A phenylalanine just ahead of the target's terminal pair of glycines stood out at this site, its ring nestled against framework and CDR2 side chains of the starting nanobody (VHH). The target was the molybdopterin synthase sulfur carrier subunit from the Terrabacteria group. All structures and binding outcomes here were predicted by computation, and none was measured.

Target sequence: MTNVKVIFFGQLRTFTGTRERTISLEDSADLSHLISRLNEEYDNFEAQINSIKGLRILVNGREYELTGGLNTPLYEGDTVVFLPPVFGG

Starting nanobody: QVQLQESGGGLVQPGGSLRLSCAASGRTFSDALMSWFRQAPGKEREFVAVAILDPTNLFYADSVQGRFTVSRDDAKNTVYLQMNSLKPEDTAVYYCAILPEDEYGEFTKYWGQGTQVTVSS

Here is the predicted structure of the unmutated complex.
């Protein structure tokens, strides 16, 4: 089992009702498996994240597009942050 | 009344280092994003770094990755920026920005007044 921490901000924090959670995944899981697991737990989670223009998904502080996209491998103790577009002003 | 007080700017030679501090007062920011931006002459303000709630969740602009380190001290309500291997291209006014999130998921953005960093030979 691979345990990852997920952190929610903005409308995703409101949607999920929590700041953070620990999610247990199969070994060799990737970001797509995490999103699928969150979608099982929170109805329409995947649709919610796709509707947020400018949403950043950070894997250990790196934008997921730079770490392998949805195929980004996840390891024990990793942190995945769903960050809304707050940097542009 | 929230106030952000920046310090640590100055003149430094290429390859040098500076450490910026931004102390917040008027409220506790335990659940806020603590960040740095900069604005060079004739350019728009750009993102530099953010500390996302704990010391392992740090995010940087590509141009400073590996050279700058952001950190936060929640007990002192303060965010820091350690700038190493400075280049003339890093010359700018540096602003801290602190973004608390309310119970509805809405962010408020507080800005510091800015501190000048000048890197020249």

Numbering ran sequentially along each chain, without an antibody scheme. That phenylalanine, target F87, lay against binder F37, F47 and V50. Target F9, on a strand, was surrounded by side chains from all three CDRs. Nearby, binder D31 formed a salt bridge with target R19, and binder E101 with target R13 and R19. Each mutant was made from, and compared with, the best design so far, called the working design.

Logged L53Q+K109S, and predicted affinity worsened. In CDR2, binder L53 had rested on target F9 and R19, whereas glutamine hydrogen-bonded to target E20 instead. In CDR3, serine lost the hydrogen bond that K109 had made to the backbone of target V86, and binder F107 slipped off target P84. Either change could have been responsible, and neither was kept.

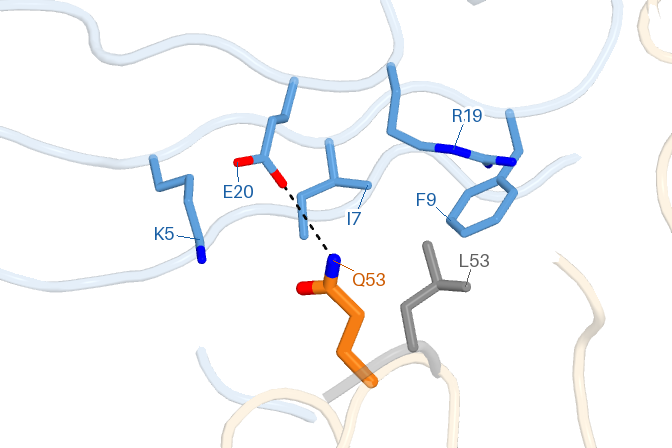
L53Q, with the old side chain in gray, the new one in orange and target K5, I7, F9, R19 and E20 in blue. Here and below, any dashes link polar atoms that lie close in one sampled model; the discussion ignores those that don't recur across predictions.

Binding was next examined for L58P, and the prediction was a gain over the working design. This CDR2 position only grazed target G61, as either leucine or proline. The new contacts appeared in CDR3, where the backbone of binder G105 hydrogen-bonded to target T14 and binder F107 reached target G10. Proline restricts the backbone and may have subtly adjusted how the nanobody sat. L58P entered the working design.

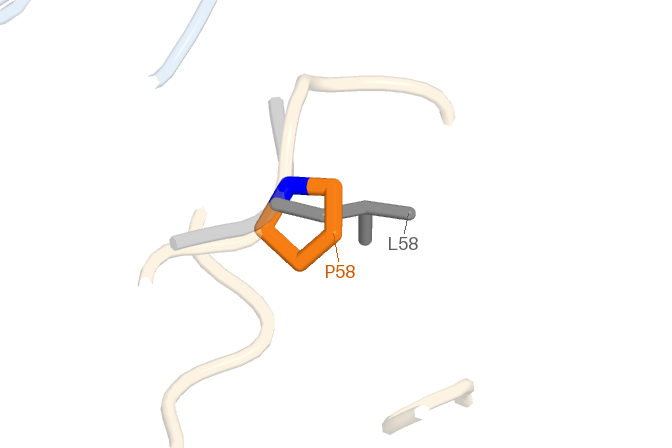
L58P, with no target residue near enough to be drawn.

Tried L53W; binding dropped, per model. Tryptophan kept the leucine's contacts with target I7, F9 and R19 and added E20, while binder N57 picked up target T79 and V81. However, the salt bridge from binder D31 to target R19 disappeared, as did the CDR3 contacts gained with L58P. The bulky ring probably displaced its neighbors, and it was not kept.

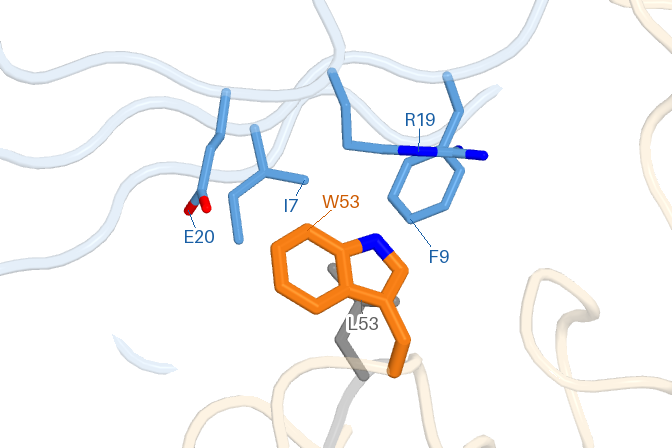
L53W beside target I7, F9, R19 and E20.

T56R+F107V was expected to lower affinity sharply. Binder position 56, in CDR2, had no lasting contact before or after. Binder F107 had spanned target F9, G10, P84 and V86, and valine held none of them. Binder E101 also stopped packing on target R13, and K109 lost its bond to target V86. Removing the large ring seemed the likelier cause, though the arginine was not tested separately. Both changes were dropped.

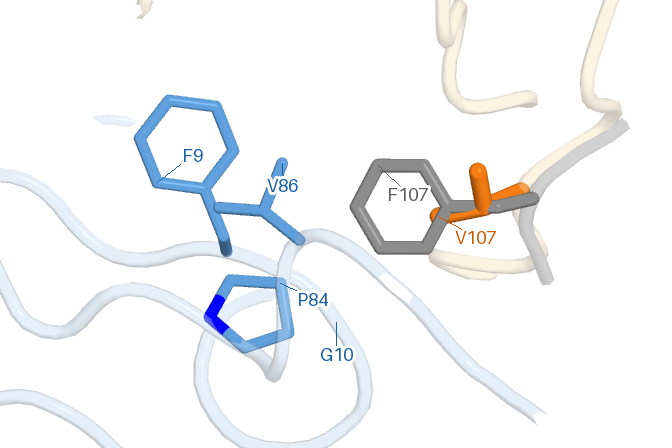
F107V with target F9, G10, P84 and V86.

For mutant D102L, computed affinity was far lower than for the working design. Binder D102, in CDR3, had hydrogen-bonded through its backbone to target R13, in a helix. The mutant could not be placed on the target reliably, so its contacts could not be read. Aspartate may have supported the loop's shape or suited the positive charge nearby, and it stayed.

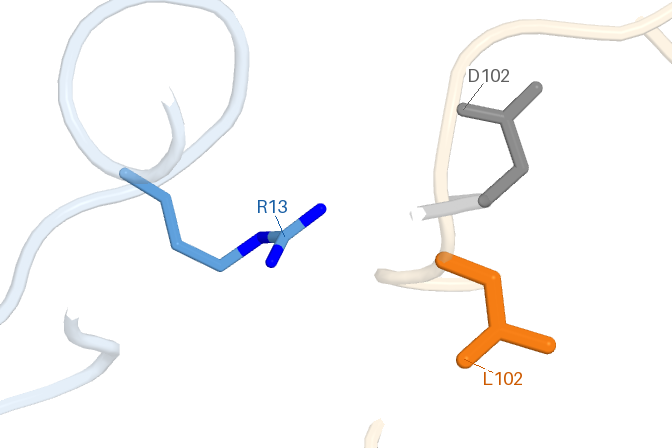
D102L beside target R13, with the mutant overlaid on the earlier design's pose.

Logged E106K, and predicted affinity worsened greatly. Neither side chain at this CDR3 position held a steady contact with the target. Binder E101 gained packing on target F9, while neighboring G105 lost its bond to target T14, shifts that hardly explained so large a loss. A positive charge may have been unwelcome in a loop facing target R13 and R19. The change was discarded.

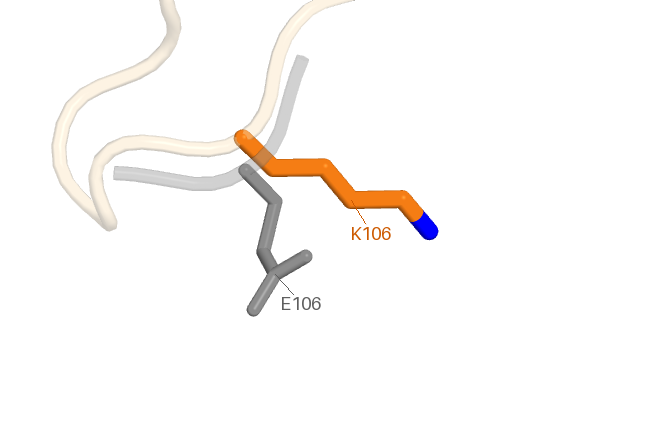
E106K, with no target residue within drawing distance.

With N57L+F59R, the predicted result was a loss relative to the working design. In CDR2, leucine kept the asparagine's contact with target N60 and added T79, and binder L33 gained target F87. Binder F59 had lain across target R56, L58 and E63. Arginine still packed on the first two and formed a salt bridge with E63, but it brought a positive charge close to target R56. That repulsion plausibly outweighed the gains, and the pair was set aside.

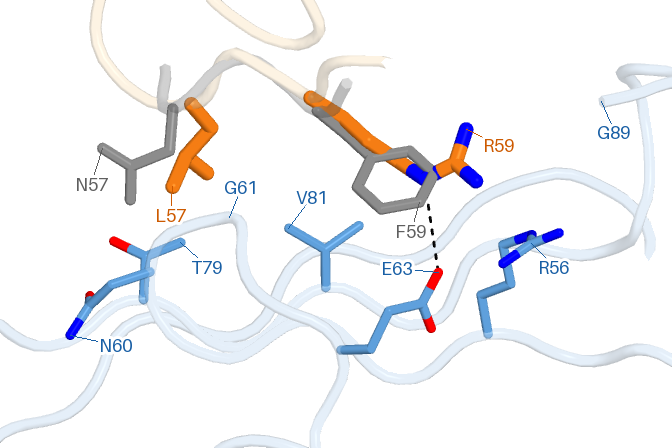
N57L+F59R among target R56, N60, G61, E63, T79 and V81.

Tried L53V+Y104D; binding held about steady, per model. The shorter valine gave up the leucine's contacts with target I7, F9 and R19, while binder N57 gained target T79. In CDR3, aspartate preserved the hydrogen bond from position 104 to target T14, which used the binder's backbone. Neither original side chain appeared essential, unless the effects cancelled. The working design stayed as it was.

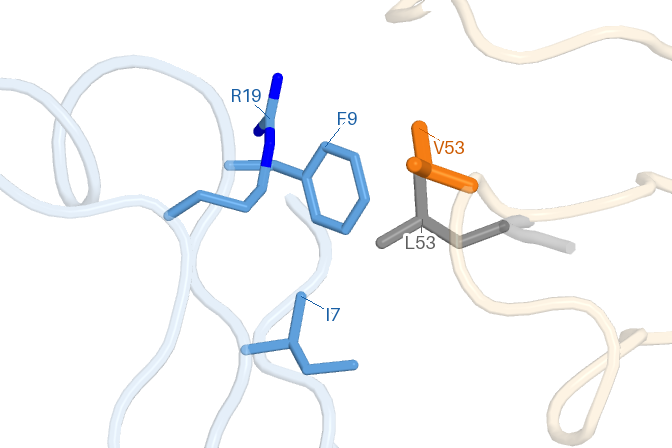
L53V near target I7, F9 and R19.

F59R alone was expected to lower affinity severely. The arginine again paired with target E63 and sat near the like charge of target R56, but of the phenylalanine's packing it retained only target L58. Despite gains at binder N57 and E101, binder L33, F107 and K109 lost their contacts with target L83, G10 and V86, respectively. A salt bridge apparently could not make up for the missing ring and the repulsion. The milder loss with N57L+F59R suggested that the leucine had cushioned this change. F59 was retained.

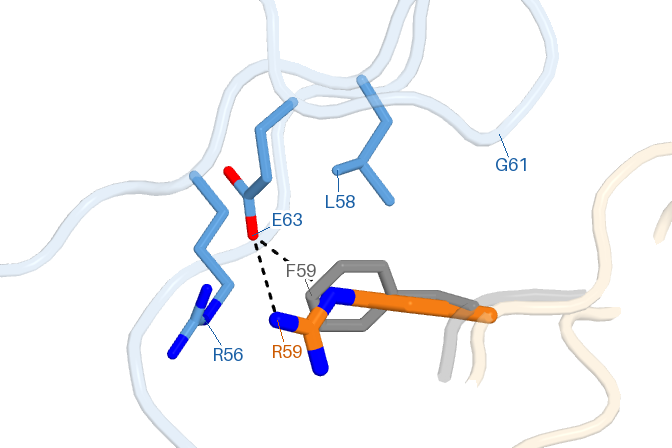
F59R with target R56, L58, G61 and E63.

For mutant F59Y, computed affinity was higher than for the working design. Tyrosine preserved the ring's packing on target R56, L58 and E63 and added hydrogen bonds to R56 and E63. Its neutral hydroxyl can both donate and accept, which probably suited a patch with opposite charges side by side. F59Y was carried forward.

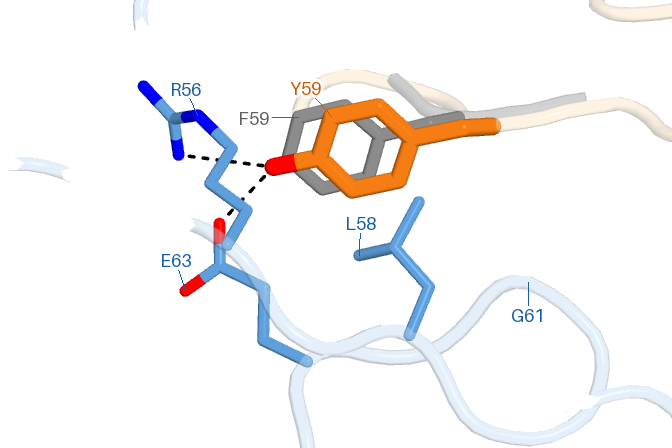
F59Y with target R56, L58, G61 and E63.

Logged P55N+E106N, and predicted affinity improved. Neither binder position, one in CDR2 and one in CDR3, had a stable target contact before or after. The only addition was binder I52 against target V81, so the contacts explained little, and the credit could not be divided. The result did suggest that position 106 could do without a negative charge, although lysine had fared badly there. Both changes joined the working design.

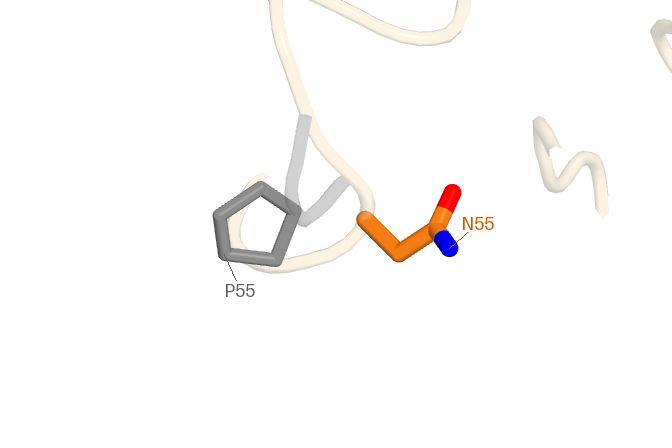
P55N, with the old binder overlaid on the new pose and no target residue near enough to be drawn.

Binding was then examined for Y104D alone, and the prediction was near parity with the working design. The backbone hydrogen bond from binder Y104 to target T14 gave way to glancing contact with target R13 and T14. As in the earlier pairing with L53V, the tyrosine ring seemed to contribute little. With no clear gain, the change was not adopted.

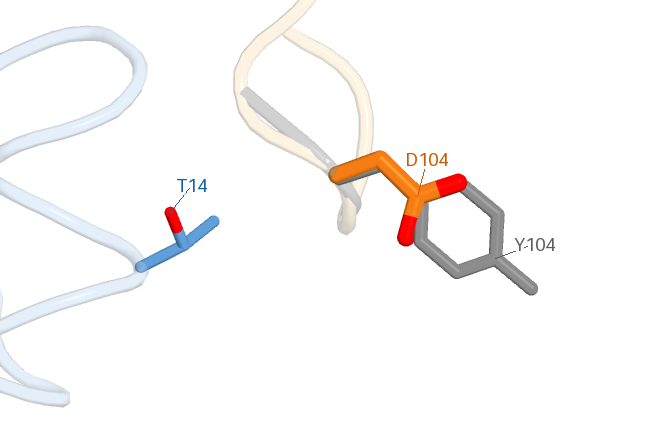
Y104D beside target T14.

Tried G105N; binding dropped steeply, per model. The CDR3 glycine had only brushed target G10, Q11, R13 and T14, and asparagine made no lasting contact. Binder D102 and Y104 lost their backbone bonds to target R13 and T14, and binder N57 left target N60, though Y59 gained target F87. Glycine probably allowed a turn or a close approach that a side chain disrupted, and it was retained.

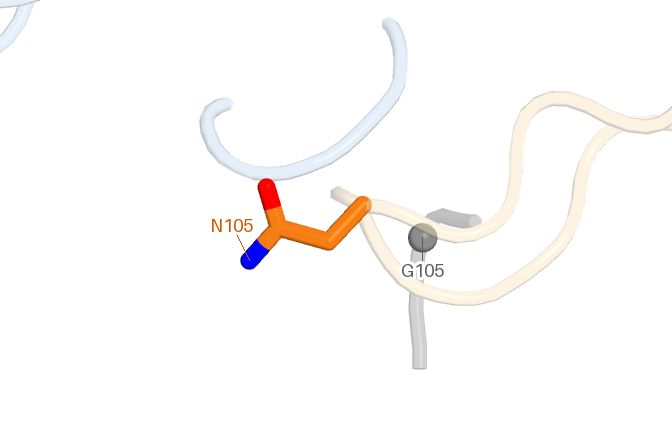
G105N, with the old binder overlaid on the new pose and no target residue within drawing distance.

M34K+L53V was expected to raise affinity. Binder position 34, in CDR1, did not engage the target as either methionine or lysine. Valine at 53 kept target I7 but let go of F9 and R19, so the contacts did not account for the gain. L53V had been neutral alongside Y104D, which hinted at a role for the lysine, but the background had since changed and M34K was never tested alone. Both were carried forward.

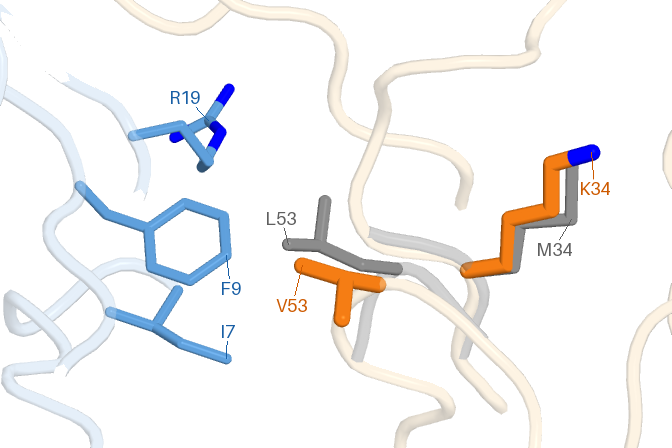
M34K+L53V, with target I7, F9 and R19.

For mutant D102R+Y104N, computed affinity was far lower than for the working design. The original CDR3 residues had bonded through their backbones to target R13 and T14, and the mutant yielded no trustworthy pose. Position 104 had tolerated aspartate, whereas position 102 had already fared badly as leucine. Suspicion therefore fell on D102R, which also put a positive charge where the loop had met target R13. Neither change was kept.

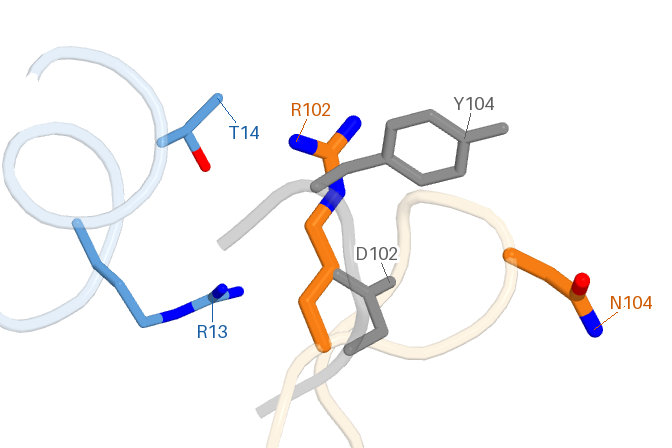
D102R+Y104N beside target R13 and T14, with the mutant overlaid on the earlier design's pose.

Logged E101N, and predicted affinity worsened sharply. In CDR3, binder E101 had formed salt bridges with target R13 and R19 and hydrogen-bonded to the backbone of target G10. The shorter, neutral asparagine only packed on target F9 and R13, and the backbone bonds of binder D102 and Y104 vanished. A new salt bridge from binder D31 to target R13 did not compensate. Glutamate's charge and reach probably anchored the loop, and it stayed.

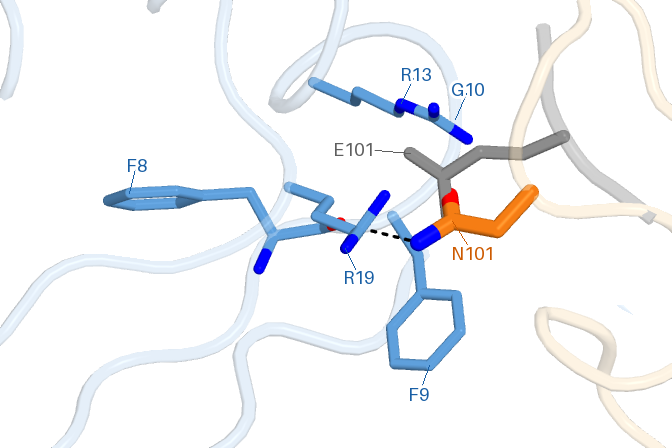
E101N with target F8, F9, G10, R13 and R19, the old binder overlaid on the new pose.

The best design overall carried M34K+L53V+P55N+L58P+F59Y+E106N. It was predicted to bind far better than the starting nanobody, with a confidently modelled interface.

Final sequence: QVQLQESGGGLVQPGGSLRLSCAASGRTFSDALKSWFRQAPGKEREFVAVAIVDNTNPYYADSVQGRFTVSRDDAKNTVYLQMNSLKPEDTAVYYCAILPEDEYGNFTKYWGQGTQVTVSS

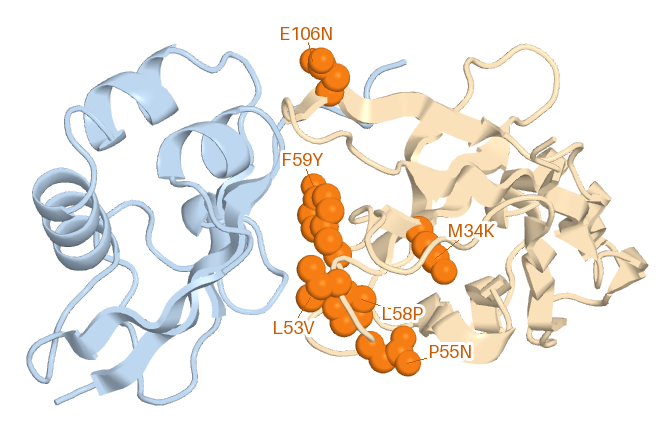
The whole final complex, with the target in pale blue, the binder in pale orange and side chains differing from the start as orange spheres.

The predictions favored a binder that covered the target's hydrophobic surface while matching the charges around it. Target F87 was held by binder F37, F47 and V50, and target F9 by L33, I52 and F107. Of these, only F107 was varied, in a paired change that pointed to a large ring there. Target R13 and R19 called for acidic partners, above all glutamate at binder 101, with D31 also pairing with R19. Aspartate at 102 and glycine at 105 appeared to keep CDR3 against the target helix. The mixed charges of target R56 and E63 were best met by tyrosine at 59, and a modest aliphatic side chain sufficed at 53.

The predictions argued against arginine at binder 59, lysine at 106, tryptophan at 53, a side chain at 105, and giving up the acid at 101 or 102. An added contact or salt bridge did not ensure a predicted gain, particularly when established contacts elsewhere were lost.